# Tuning a minibinder against a TetR family regulator

This site on a TetR family transcription regulator from Fructobacillus poses a mixed chemical problem. Its helices display greasy leucines and methionines right beside charged and polar side chains, so a binder has to cover the former without burying the latter unpartnered.

Target sequence: MENKRYDLMHQHLLMTTGELLHSTPFSKLKVKEICDAAEVNRNTFYRHFEDKYILLEELLQASVSSMYTSLDIVQFKAHPFETIKDFHFDGTIEVLEYQLQDRSFEDLFYKLICKALSAVTTDQDLLWLIGNLYVVQLWNTNQEHPYDLREDYATLDRIVIEKKFPTT

Starting minibinder, 81 residues: MTLEEYQDFVIRLPFAVQMGKPVSDEQFERLKEAKESLSAYYEEEYRAAVAAGGEDGEEARDYRDLLEMLRVFLRIARRLQ

A model of the two together, with the target as the first chain:
Amino acid sequence: MENKRYDLMHQHLLMTTGELLHSTPFSKLKVKEICDAAEVNRNTFYRHFEDKYILLEELLQASVSSMYTSLDIVQFKAHPFETIKDFHFDGTIEVLEYQLQDRSFEDLFYKLICKALSAVTTDQDLLWLIGNLYVVQLWNTNQEHPYDLREDYATLDRIVIEKKFPTT
Amino acid sequence: MTLEEYQDFVIRLPFAVQMGKPVSDEQFERLKEAKESLSAYYEEEYRAAVAAGGEDGEEARDYRDLLEMLRVFLRIARRLQ
């Protein structure tokens, strides 16, 4: 009974924060804003999370666990950028595209994704793939004319799979 | 549907939304039923907590926070429908 009350509030805080991430960069999101949106006091928030970073970690763990169970792992390993382009359930990709424009969030995100993925699988090829995707992303954003995920996913897949950057 | 079933439904729905599954029209109608049942239950528990320990007691404050959560819950769920 008391655990049910705690669990309801815990999920409410997670859901409220997830909704705010559609329109607020995580680096600029304050605990006060989460509490105001959830209509709870700060003491209630701190009974559930030490800080917003612990909350984010829990949110991402739930998302990774769900995606892992529904993802075609063989397809993802063979065509990672195509899979990411087509993986646009219900606004999740929109939120990530919005948030990843924030460089401080990008570093935190990759750290937390690797941690979350390690909790659900021992597939080392998948963990290496995540690292290679990050490397290709960093290379791409430094190009004069970056490839676009929606139009150029096949080229991006070739780069990550062949491990060869095009010469221009 | 039992009170426990309503509680479990509400608890699981935020994860379903966070996992990229939209709230369907049927799920939203079920949320309305769950909100009404849970609100009635927690209102009764709130009154009992006030009678036992006053409005400023820890238990009364916890139930008040839950009632406020239920008041806004449908608004948040609507945005994810």

All structures and binding outcomes here are computed predictions, not laboratory measurements. Each design is compared with the parent sequence, meaning the best one so far. Changes are always in the binder, and target residues are marked as such.

1. Problem: Would Q7D, I76T and L80W be a step backward for this binder? Solution: Yes, predicted binding worsens. Position 7 sits in helix 1 and the others in helix 3. Neither the start nor this design docks reliably, so contacts cannot explain the result. The start remains the parent sequence.

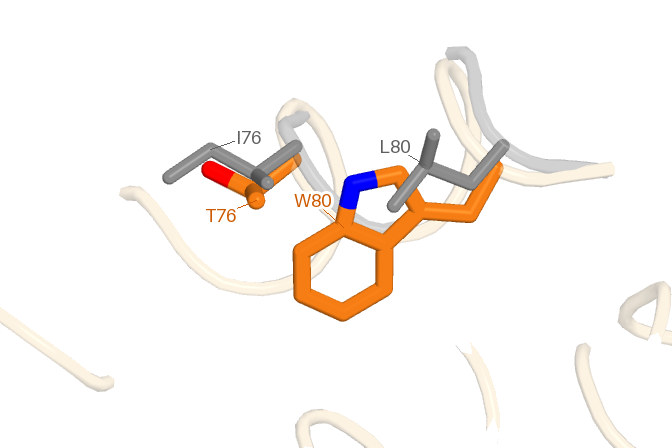
I76T and L80W, with the old binder laid onto the new pose, old side chains in gray and new ones in orange; target residues, blue elsewhere, are too distant to draw. The close-ups each come from a single predicted structure, whose polar contacts are dashed; the text counts only contacts that most of the models share.

2. Problem: Should we worry that Q7W, K21H and M69N might hurt binding? Solution: Yes, binding is predicted to worsen. Helix 1 gains a bulky ring, a loop lysine becomes histidine, and helix 3 trades a greasy side chain for an amide. The binder's placement stays uncertain, and the changes are dropped.

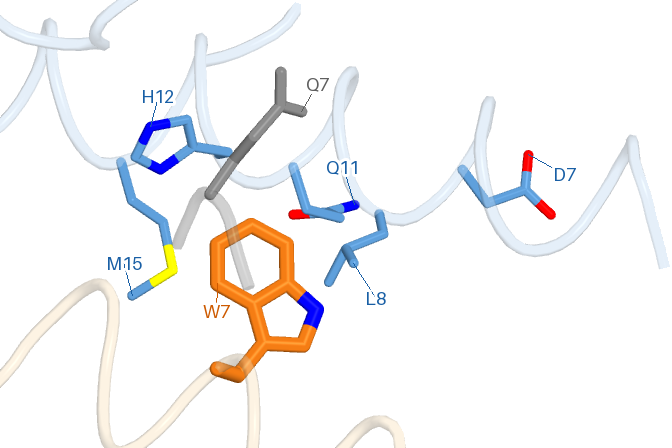
Q7W near target D7, L8, Q11, H12 and M15, with the old binder laid onto the new pose.

3. Problem: Are D65T and L66W likely to make the binder stickier? Solution: No, it is predicted to be less sticky. Helix 3 loses a negative charge and gains bulk next door, again without a trustworthy pose to interpret. The parent sequence stands.

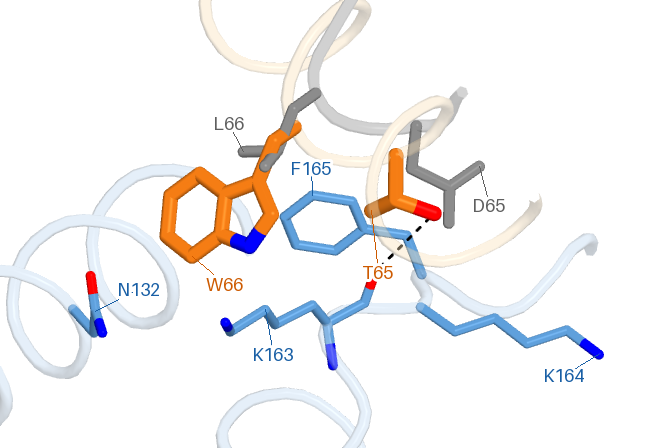
D65T and L66W near target N132, K163, K164 and F165, with the old binder laid onto the new pose.

4. Problem: In what direction, if any, would I11T, K21R and Y41M move binding? Solution: Downward, in the prediction. Helix 1 becomes more polar, the loop keeps its charge, and helix 2 loses an aromatic ring. With docking still unresolved, the cause is unclear. None is kept.

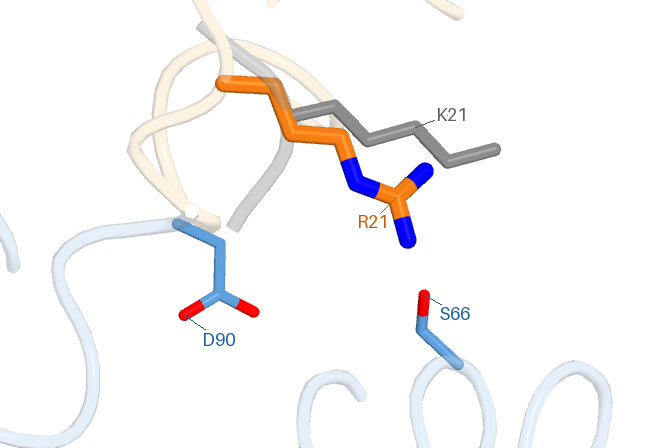
K21R with target S66 and D90.

5. Problem: Would E68R and L80K set the binder back? Solution: No, they are a large predicted step forward, and the binder now has a well-defined pose. On helix 3, R68 rests against target E39, while K80 forms a salt bridge with target E19. Replacing an acid and a leucine with positive side chains plausibly suits these glutamates, though neither change can be credited alone. Both enter the parent sequence.

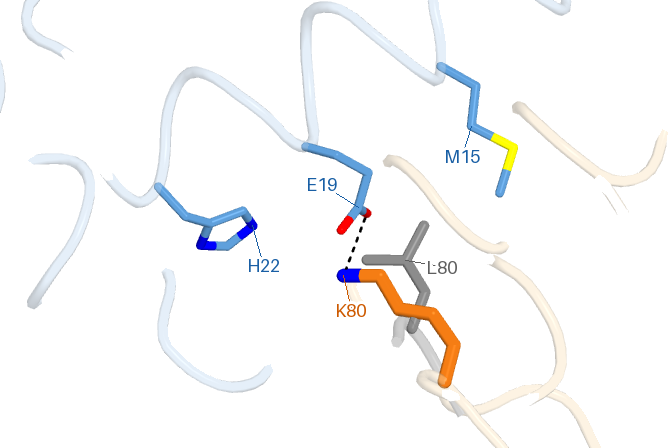
L80K with target M15, E19 and H22.

6. Problem: Is there reason to fear that D62Q and L66R might wreck binding? Solution: Yes, predicted binding falls sharply. In the parent sequence's helix 3, D62 pairs its charge with target R47, and L66 lies against target R5. Removing an acid and adding an arginine near two target arginines could cause repulsion, but the design has no reliable pose to confirm this. Both changes are discarded.

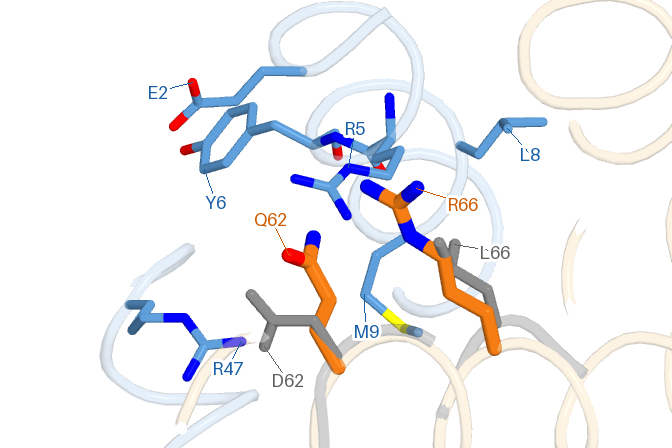
D62Q and L66R laid onto the earlier pose, near target R5, L8, M9 and R47.

7. Problem: Are F15N, D62S and R68M likely to tighten the binder's grip? Solution: No, predicted binding is about unchanged. On helix 1, F15 touches target Q11 and A62, whereas N15 only grazes that glutamine. S62 exchanges the salt bridge to target R47 for a hydrogen bond to target R5, and M68 still meets target E39. Binder M19 also loses target M67 and F87. Neither charge seems indispensable in this combination, but the parent sequence stays.

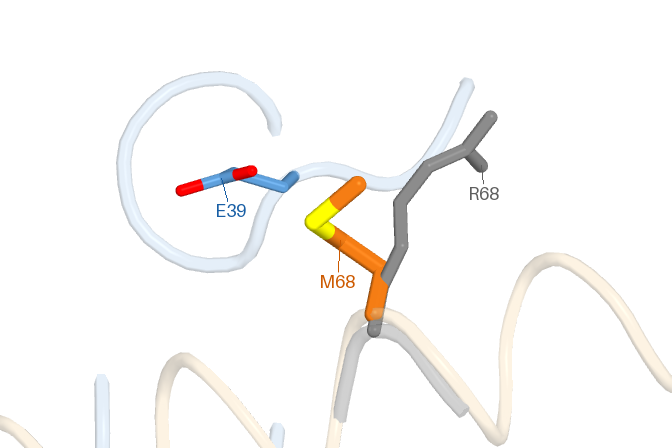
R68M with target E39.

8. Problem: Which way, if any, would M19S and M69H move binding? Solution: Steeply downward, the prediction says, and the pose becomes uncertain. M19 on helix 1 had reached target S63, S66, M67, F87 and F89, while M69 on helix 3 lay against target L8, M9 and H12. A short serine and a polar ring probably replace that flexible, greasy packing poorly, though either could dominate the loss. Neither is kept.

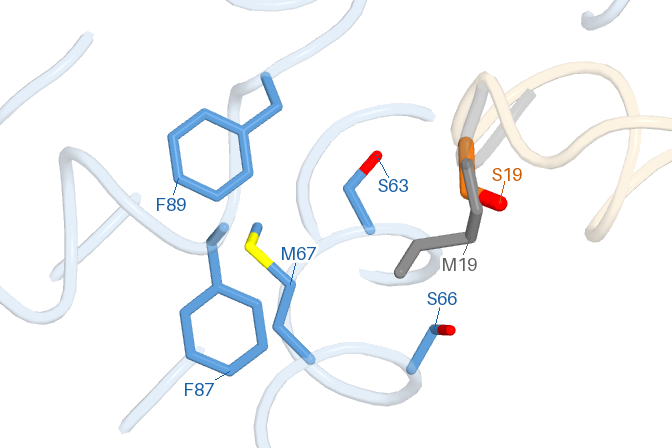
M19S with target S63, S66, M67, F87 and F89.

9. Problem: Would I11N and L67I be a step backward? Solution: Yes, a large one in predicted binding, with no dependable docking left. I11 on helix 1 had covered target K4, D7 and L8, and asparagine may be too polar beside that leucine. L67 has no persistent target contact, but a beta-branched isoleucine could disturb helix 3. The parent sequence holds.

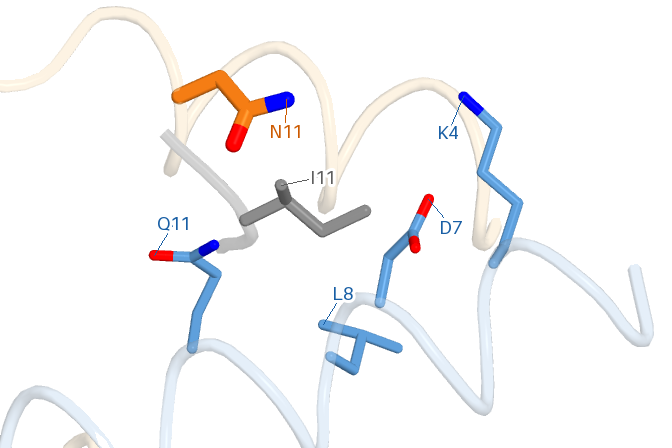
I11N laid onto the earlier pose, near target K4, D7, L8 and Q11.

10. Problem: Should we worry that P14I, F15W and R75F might spoil binding? Solution: No, they are predicted to enhance it greatly. P14 touched only target M15, while I14 also reaches target Q11 and H12, and removing proline may steady helix 1. W15 keeps target Q11 and trades target A62 for S66. F75 on helix 3 gives up a salt bridge to target E39 and finds no lasting partner. Elsewhere, binder Q18 gains a hydrogen bond to target Q11, binder D65 meets target V40, binder M19 exchanges target M67 and F87 for A62, and binder I76 leaves target E19. All three changes carry forward, their separate effects unknown.

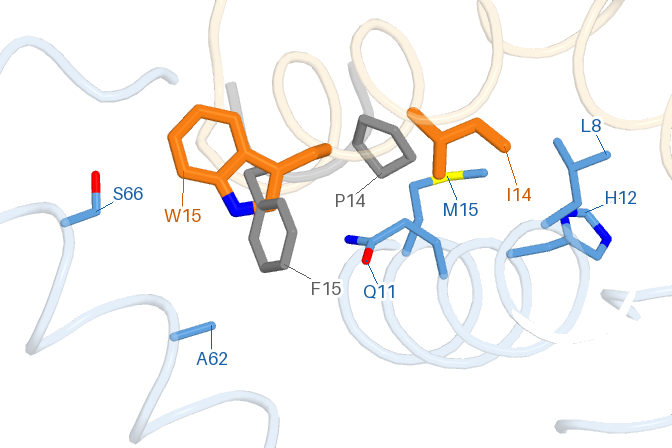
P14I and F15W with target L8, Q11, H12, M15, A62 and S66.

11. Problem: Are E4V and D62I likely to make the binder stickier? Solution: No, expected binding stays about the same. Position 4 on helix 1 only brushes target M1 and K4 either way. I62 loses the salt bridge but lies along target R5 and R47, while binder E59 gains a salt bridge to target R5, which may compensate. Binder M19 loses target S63. The parent sequence is retained.

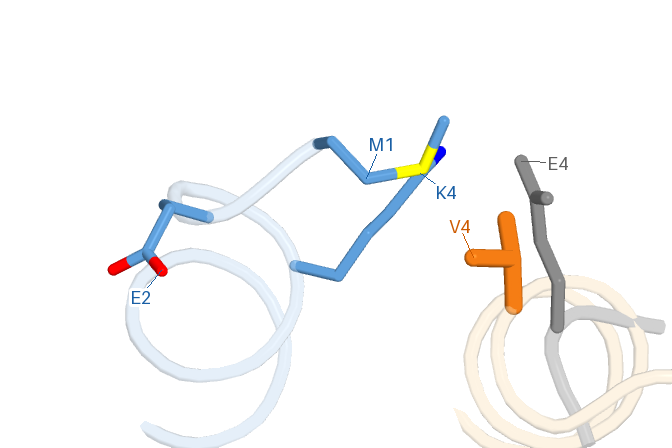
E4V with target M1, E2 and K4.

12. Problem: In what direction, if any, would Q7R and D62G shift binding? Solution: Far downward by prediction, leaving no settled pose. Q7 had rested on target K4 and L8, where arginine could meet charge repulsion. Glycine removes the salt bridge to target R47 and, unlike serine or isoleucine, offers no side chain for a substitute contact. It may also loosen helix 3. Both are dropped.

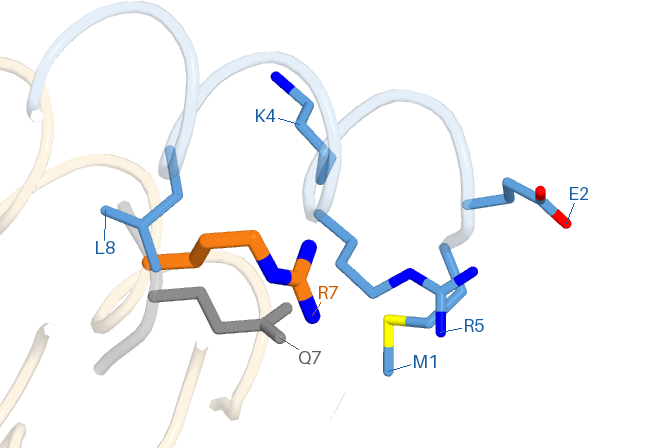
Q7R with target M1, E2, K4, R5 and L8.

13. Problem: Would I14Q and R68N cost the binder ground? Solution: No, they are a predicted step forward. Q14 gives up isoleucine's contacts with target H12 and M15, keeps target Q11, and hydrogen bonds to the backbone of target L8. N68 stays against target E39 and adds a hydrogen bond to its backbone. These amide bonds may outweigh the lost packing, which includes binder M69 leaving target M9. Both join the parent sequence.

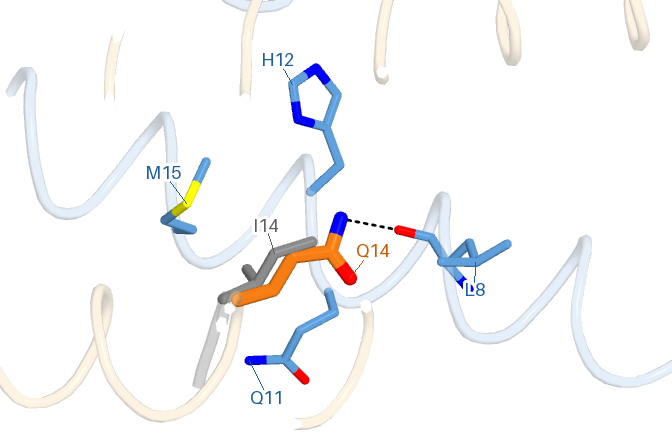
I14Q with target L8, Q11, H12 and M15.

14. Problem: Is it fair to worry that Q7L and M69Y might wreck binding? Solution: Yes, computed binding is far worse, and the binder cannot be placed reliably. Q7 had contacted target K4 and L8, and M69 target L8 and H12. Leucine removes a polar group near the lysine, and tyrosine may fit badly where methionine can bend. Neither is adopted.

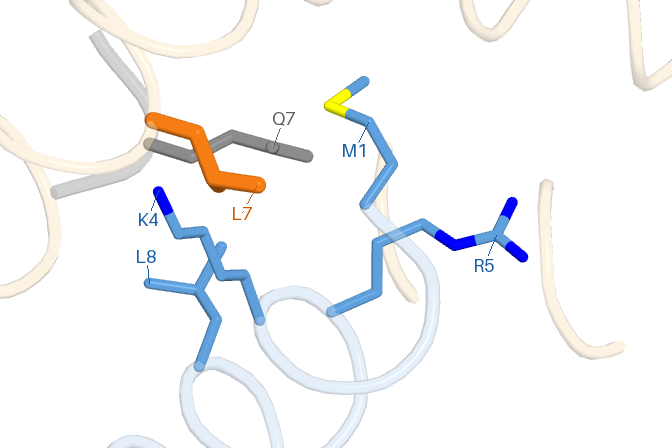
Q7L with target M1, K4, R5 and L8.

15. Problem: Are I11L and Q14W likely to make the binder cling better? Solution: No, it is predicted to be much less sticky. L11 keeps isoleucine's contacts with target D7 and L8. W14 spreads over target Q11, H12 and M15 but loses the backbone hydrogen bond to target L8, and binder Q18 loses its bond to target Q11. Since I14 did reasonably well without that backbone bond, tryptophan's bulk or leucine's altered shape may also matter. The parent sequence stays.

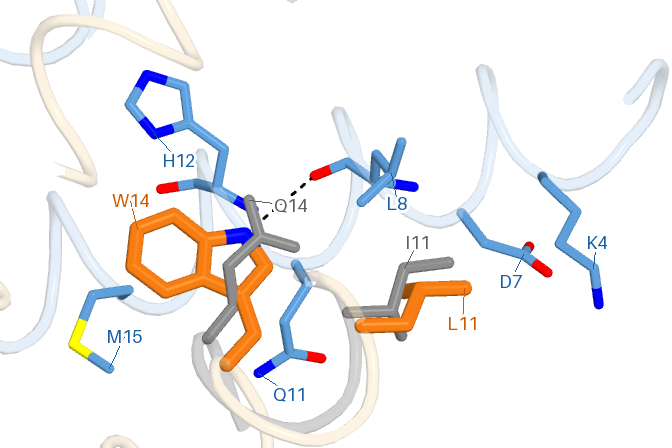
I11L and Q14W with target K4, D7, L8, Q11, H12 and M15.

The best overall is design 13, predicted to bind far better than the start, from which it differs by P14Q, F15W, E68N, R75F and L80K.

Final sequence: MTLEEYQDFVIRLQWAVQMGKPVSDEQFERLKEAKESLSAYYEEEYRAAVAAGGEDGEEARDYRDLLNMLRVFLFIARRKQ

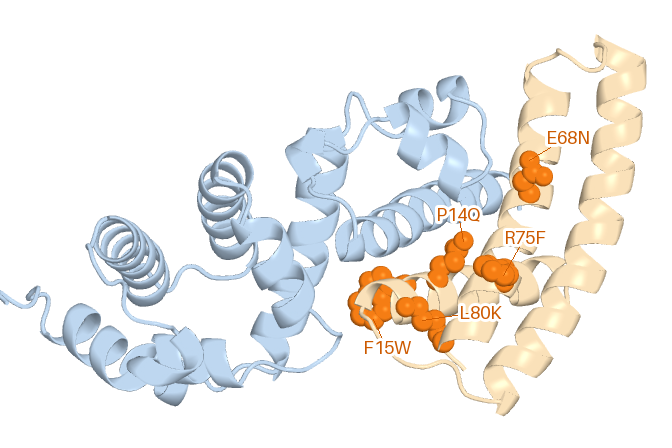
The final complex, with the target pale blue, the binder pale orange and side chains that differ from the start as orange spheres.

So what does this target want? The predictions favor a nonpolar center on binder helices 1 and 3: V10, I11 and M69 against target L8, L66 against target R5 and M9, and V17 and F73 against target M15. Around it they favor amides, with binder Q14 and N68 bonding to the target backbone and binder Q18 to target Q11, while binder D65 bonds to target N41 and T44.

Complementary charges complete the modelled interface: binder D8 for target K4, binder E58 and D62 for target R47, binder R71 for target E39, and binder K80 for target E19. Position 62 also accepts serine or isoleucine in designs that make replacement contacts.

The predictions argue against new positive charges near target K4 and R5, glycine at binder position 62, proline or tryptophan at 14, and the replacements tried for binder Q7, I11, L66 and M69. Each of these cautions is an inference, because every design changes several residues together.